Substitutions in a nanobody against NEDD8

Target, the ubiquitin-like protein NEDD8: MLIKVKTLTGKEIELDIESGDKVERIKEKVEEKEGIPPAQQRLIFAGKQMNEDKTAADYKVVGGSVLHLVLALRGGC

Starting nanobody: QVQLQESGGGLVQAGGSLRLSCAASGRTSSLDTMGWFRQAPGKEREFVAAIWLQIGLTYDADSVKGRFAISRDNAKNTVYLQMNSLKPEDTAVYYCAADDDTLDSRSPSSYDYWGQGTQVTVSS

This is the structural model for those sequences.
Amino acid sequence: MLIKVKTLTGKEIELDIESGDKVERIKEKVEEKEGIPPAQQRLIFAGKQMNEDKTAADYKVVGGSVLHLVLALRGGC
Amino acid sequence: QVQLQESGGGLVQAGGSLRLSCAASGRTSSLDTMGWFRQAPGKEREFVAAIWLQIGLTYDADSVKGRFAISRDNAKNTVYLQMNSLKPEDTAVYYCAADDDTLDSRSPSSYDYWGQGTQVTVSS
């Protein structure tokens, strides 16, 4: 299924994932496209930060879903 | 390490508007989420609105959607709750909350830092 990840700059990247894919795998696909290490990524969906050990299906991600990427912070906005 | 100070509460007629403010101070640079919760007497604390500070992404409770809006002041670590079309059922103590690693922005258990609350009273 095709989903979008919206970055801090508003850029949308498209990923092809499966519902059984772990969030860790989604972060790896984001790294392949954006160069951001998974440890620095926080993915937000439906008001929640996604846990790496859970799957896309656990968060009810479907085709056309938009995930939001933020960075693990050590500074303010 | 983070202190939150609410302001802007008060008495207002039904149909009126109020704007609440919450100023964060202390070690605020790592905060990822701020939000508003409310508690009426004899009721559980209820989610109102939250904002993910890096990107300005907001979530609102269905009971206030279209009437209330959370926003953020840029470099001051202050959030606002604009409350329009107020109803008597909006009467509650409104609490500001913040966290630096928020798991669920709508859950009060996700927030480590809380303000003292500000009373909002909507008369009919």

The site spans the target's strand residues R42, I44, H68, V70 and L71, the loop around G47, and the tail near L73. The binder's CDR2 covers the hydrophobic patch around I44, CDR3 follows the G47 loop, and CDR1 reaches R42. Numbering is sequential along each chain, with no antibody scheme. Every structure and effect on binding here comes from computation, not experiment.

Trial 1 makes S29D and Q54L, and what they are predicted to do to binding is weaken it. Leucine cannot make Q54's hydrogen bond to the target's L71 backbone, and it leaves L8 and V70, keeping only L73. D29 finds no stable partner, and binder D100 loses its backbone hydrogen bond to target R42. The start remains the working design.

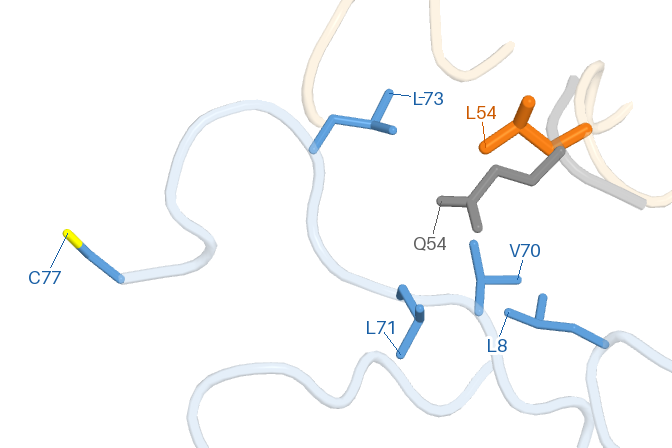
Q54L near target L8, V70, L71 and L73, with the old side chain gray, the new one orange and target residues blue. The close-ups each come from a single predicted structure, whose polar contacts are dashed; the discussion ignores those that don't recur across predictions.

Trial 2, with S29F, D32E and R106S, is flagged for lower predicted affinity. E32 keeps the salt bridge to target R42, but F29 settles against nothing, and the short S106 gives up the hydrogen bond to the target's A46 backbone. The D100 bond disappears again. None is kept.

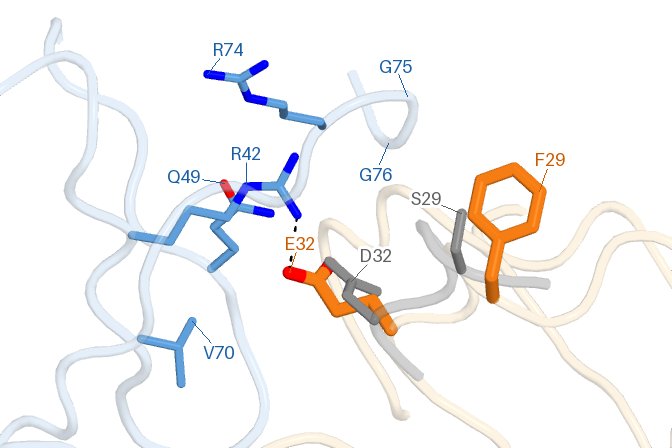
D32E and S29F with target R42, Q49, V70 and R74 to G76.

In trial 3, predicted affinity for the W52T variant goes down sharply. The tryptophan rests on target I44, and with threonine the model cannot place the binder reliably. A small side chain probably leaves this hydrophobic surface uncovered. W52 stays.

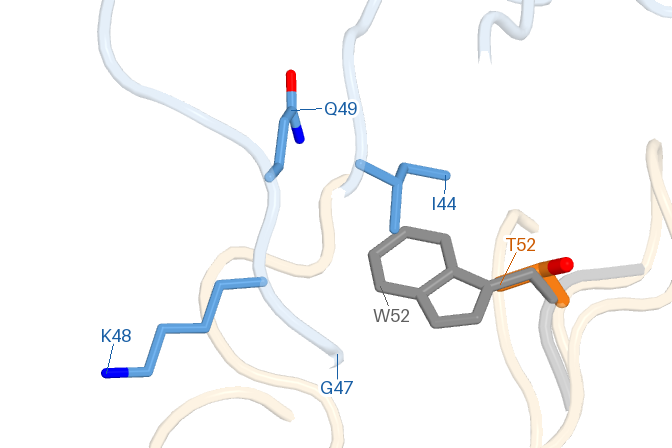
W52T laid onto the earlier pose, beside target I44, G47, K48 and Q49.

As for trial 4, D101T, T102S and L103V, the binder is predicted to bind far worse. No dependable pose emerges. The original residues all hydrogen-bond to target Q49, and D101 also pairs with R42. Adding β-branched residues at 101 and 103 may distort this stretch, though the effects cannot be separated.

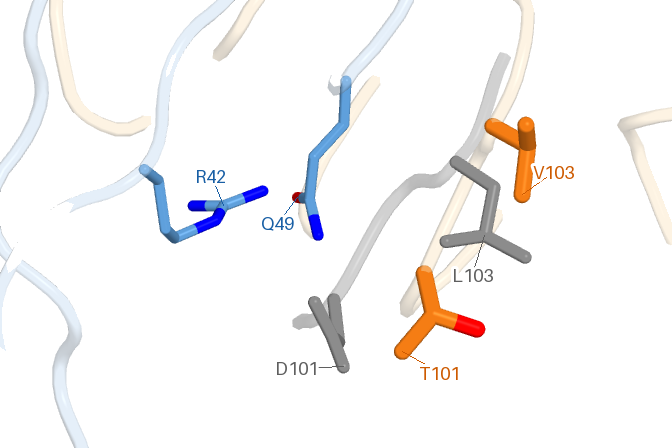
L103V and D101T with target R42 and Q49.

In trial 5, it seems that D101N with R106Y is favorable to predicted binding. N101 gives up the salt bridge but still lies against target R42 and hydrogen-bonds to Q49. Y106 trades the bond to the target's A46 backbone for contact with G47, where the lack of a side chain may leave room for a flat ring. Both enter the working design.

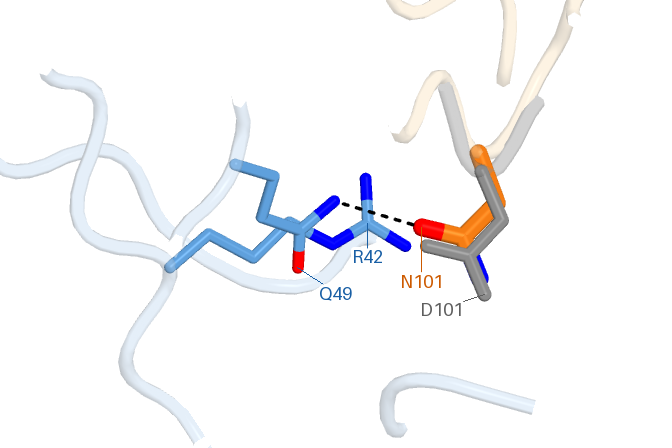
D101N with target R42 and Q49.

What L31Y, Y59F and D104Q do in trial 6 is greatly weaken predicted binding. The pose becomes uncertain. Phenylalanine lacks the hydroxyl that links Y59 to the target's G47 backbone, a plausible cause, but the substitutions also alter residues next to target L73 and K48. All are dropped.

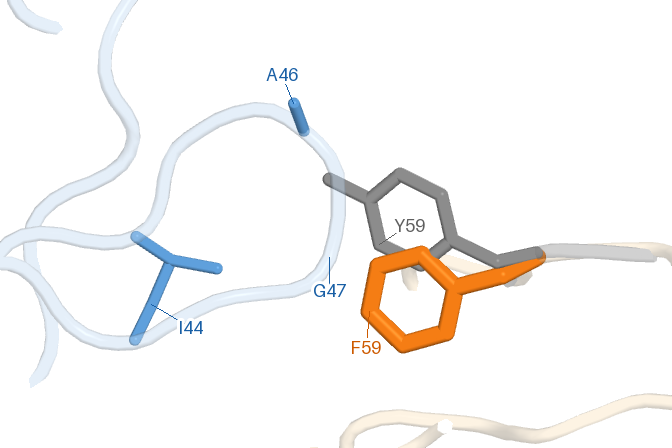
Y59F laid onto the earlier pose, beside target I44, A46 and G47.

Trial 7, S30I, reads as flat in predicted affinity. The serine only grazes target L73, while isoleucine leans on G75. That contact with the flexible tail apparently adds little, and S30 stays.

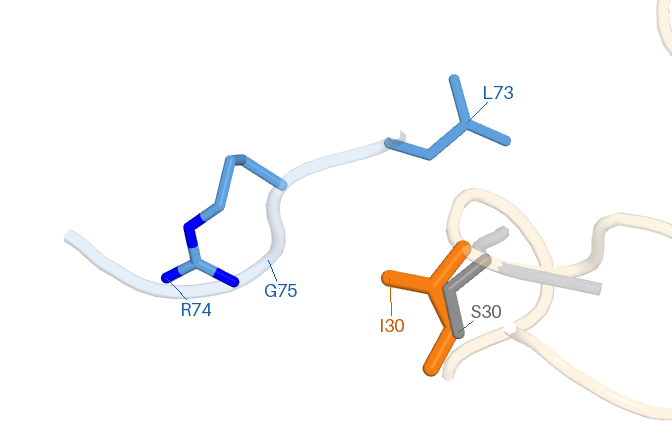
S30I with target L73, R74 and G75.

In trial 8, predicted affinity for the D32E, N101D and D112A variant goes down. Both E32 and D101 form salt bridges with target R42, though D101 lies less snugly against it than N101 does. Position 112 has no lasting target contact either way. More negative charge around R42 is evidently no guarantee of a gain, and the set is discarded.

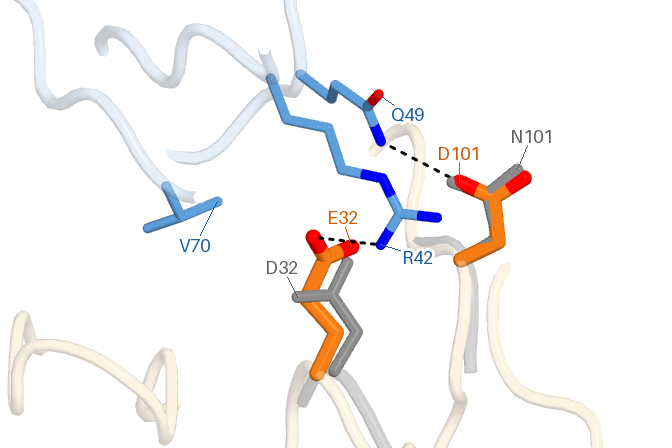
N101D and D32E with target R42, Q49 and V70.

As for trial 9, D32E, T102V and Y106K, the modelled binder ends up binding worse. E32 still pairs with target R42, and V102 keeps the backbone bond to Q49. Lysine replaces the ring lying on target G47 with a faint touch on A46, and binder W52 loses contact with target K48. The lost packing may matter, and the working design stands.

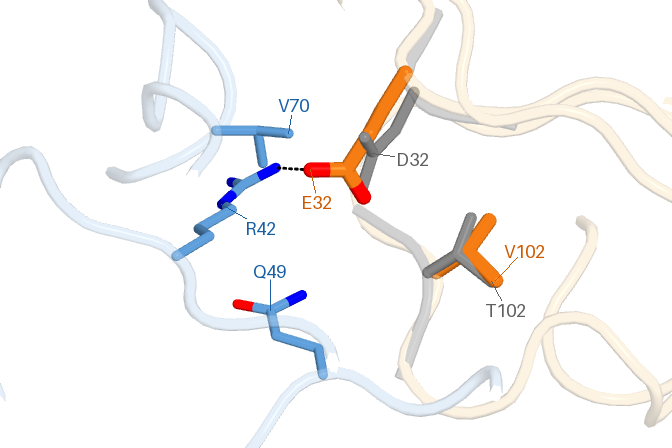
D32E and T102V with target R42, Q49 and V70.

In trial 10, D32R with Y59F appears strongly unfavorable to predicted binding. The model finds no trustworthy arrangement. Arginine puts a positive charge where D32 pairs with target R42, and F59 again lacks the hydroxyl for the G47 backbone. Either could be responsible, and neither is kept.

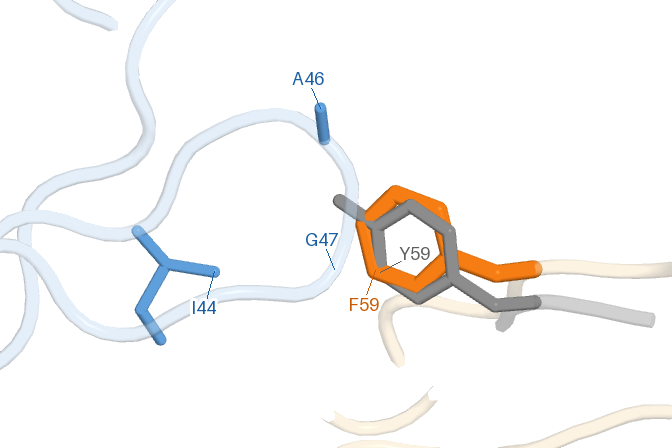
Y59F with target I44, A46 and G47.

What Y59Q and S105F are expected to do to binding in trial 11 is weaken it severely. The binder has no reliable placement. Both original residues hydrogen-bond to the target's G47 backbone, so removing the tyrosine ring and enlarging the serine probably disrupts the fit around that turn. Both are dropped.

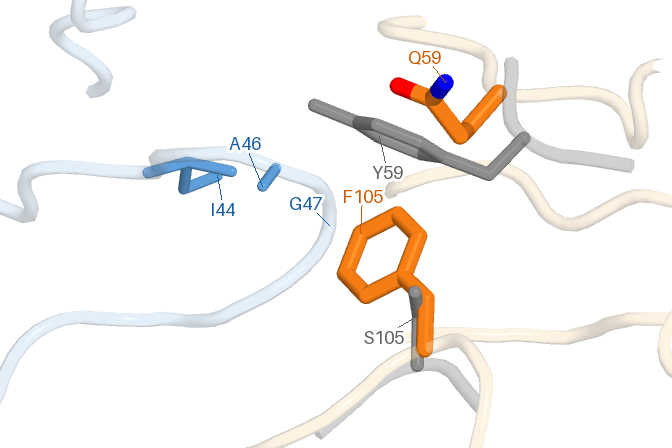
Y59Q and S105F with target I44, A46 and G47.

Trial 12, Q54L with S105L, registers a large fall in predicted affinity. L54 loses the bond to the target's L71 backbone and only brushes the nearby hydrophobic residues. L105 touches target G47 and keeps the backbone-to-backbone bond, but lacks serine's hydroxyl bond. Both swaps remove a polar anchor, which added hydrophobicity seemingly cannot replace. Neither is kept.

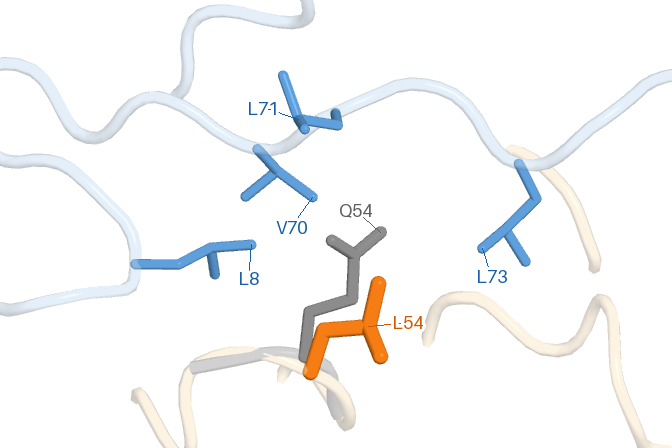
Q54L with target L8, V70, L71 and L73.

In trial 13, predicted affinity for the L31W and T102S variant goes down. W31 hardly reaches target L73, much like leucine, and S102 keeps the backbone bond to Q49. Binder Q54 slips off L73, but the contacts otherwise explain little. The pair is discarded.

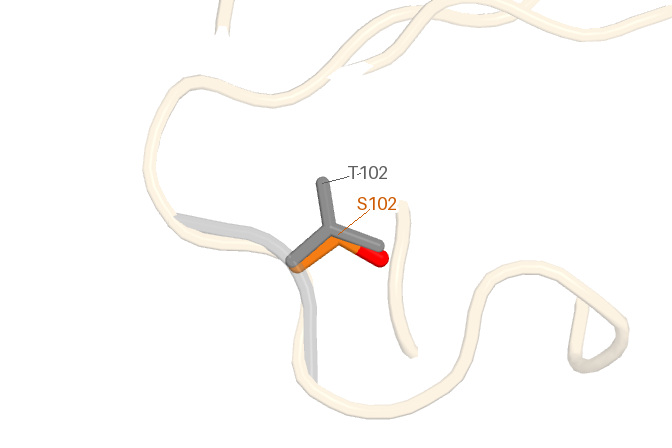
T102S, with no target residue close enough to be drawn.

As for trial 14, L103Y, the binder is predicted to end up binding better. Tyrosine keeps the backbone pairing with target Q49 and also rests against that residue, while binder Y106 gains a bond to the target's A46 backbone. The broad ring probably covers this polar surface better than leucine. Y103 joins the working design.

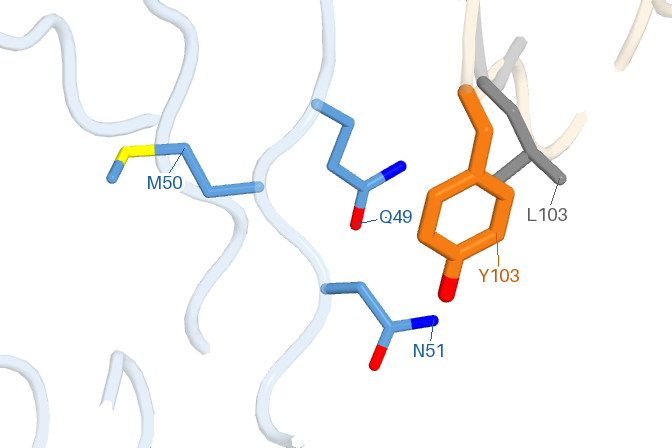
L103Y with target Q49, M50 and N51.

In trial 15, it seems that S29A, S30Y and D32S together favor predicted binding. A29 stays peripheral, while Y30 lies against target L73 and R74, far more contact than serine makes. S32 surrenders the salt bridge to target R42, but binder N101 now hydrogen-bonds to that arginine. Binder D100 gains a salt bridge with target R74, although binder R27 also comes near that positive charge. A better hold on the tail may explain the gain. All three are carried forward.

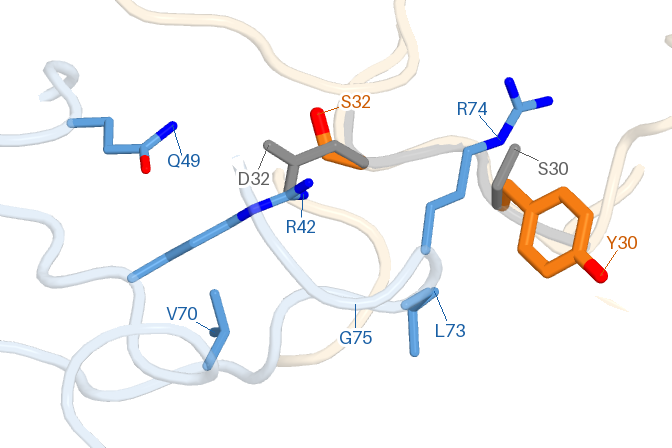
S30Y and D32S with target R42, Q49, V70, L73, R74 and G75.

What Y106F does to predicted binding in trial 16 is leave it about as is. Phenylalanine loses the bond to the target's A46 backbone but still covers A46 and G47 and adds K48. The hydroxyl therefore looks dispensable here. Y106 stays.

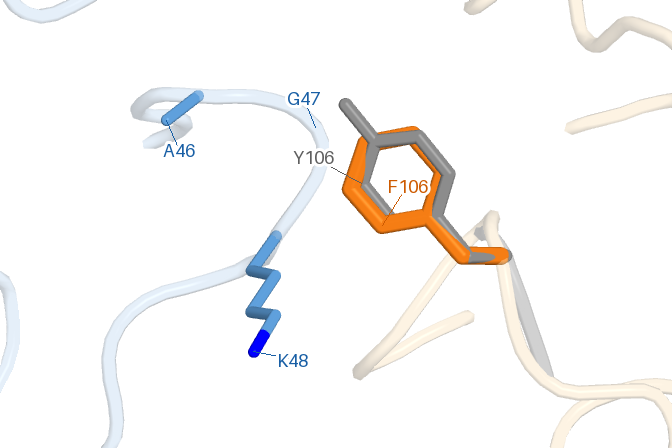
Y106F with target A46, G47 and K48.

Trial 17, L31I with D100E, shows essentially level predicted affinity. I31 remains at the fringe of target L73, and E100 keeps both the backbone bond to R42 and the salt bridge with R74. Binder Y103 loses contact with target N51, at no evident net cost. The working design is unchanged.

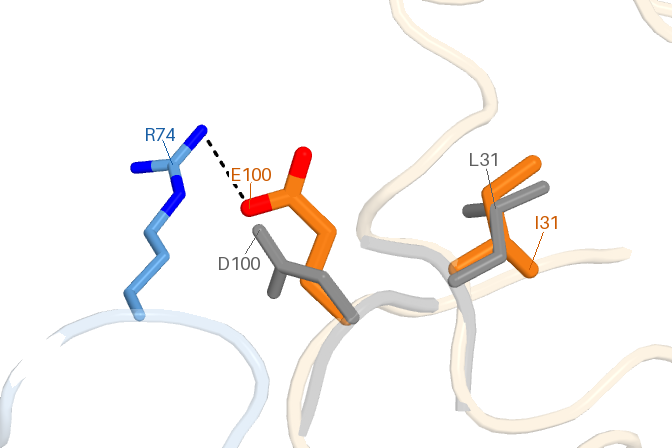
D100E and L31I with target R74.

The best design is the one from trial 15, carrying S29A, S30Y, D32S, D101N, L103Y and R106Y. Its modelled interface is confident, and it is predicted to bind far better than the start.

Final sequence: QVQLQESGGGLVQAGGSLRLSCAASGRTAYLSTMGWFRQAPGKEREFVAAIWLQIGLTYDADSVKGRFAISRDNAKNTVYLQMNSLKPEDTAVYYCAADDNTYDSYSPSSYDYWGQGTQVTVSS

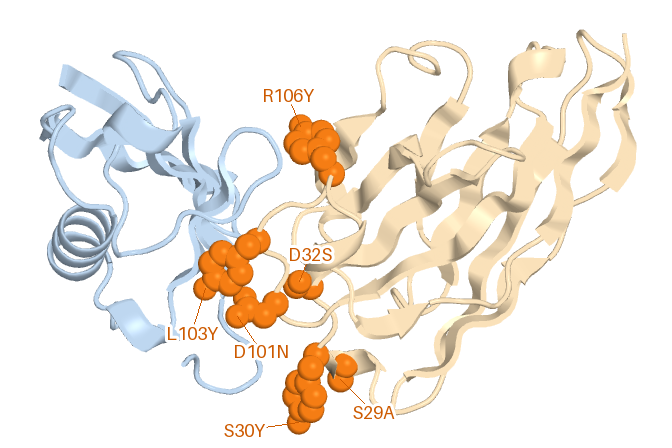
The final complex, with the target pale blue, the binder pale orange and side chains that differ from the start as orange spheres.

The predictions favor a binder that covers NEDD8's hydrophobic patch and hydrogen-bonds to the backbone around it. The clearest single-position evidence supports tryptophan at binder position 52, over target I44, and tyrosine at 103, against Q49. Binder I55 and L57 cover target H68, and I55 also V70, but neither is varied. Grouped substitutions suggest keeping binder Q54 for the target's L71 backbone, and Y59 and a small S105 for G47.

Around these, the favored design has an aromatic ring at 106 over target A46 and G47, and tyrosine at 30 against L73 and R74. Aspartate or glutamate at 100 pairs with target R74, while neutral S32 and N101 suffice beside R42. The predictions argue against shrinking W52 and, less directly, against removing the polar groups at 54, 59 and 105, enlarging 31, or placing glutamate or arginine at 32.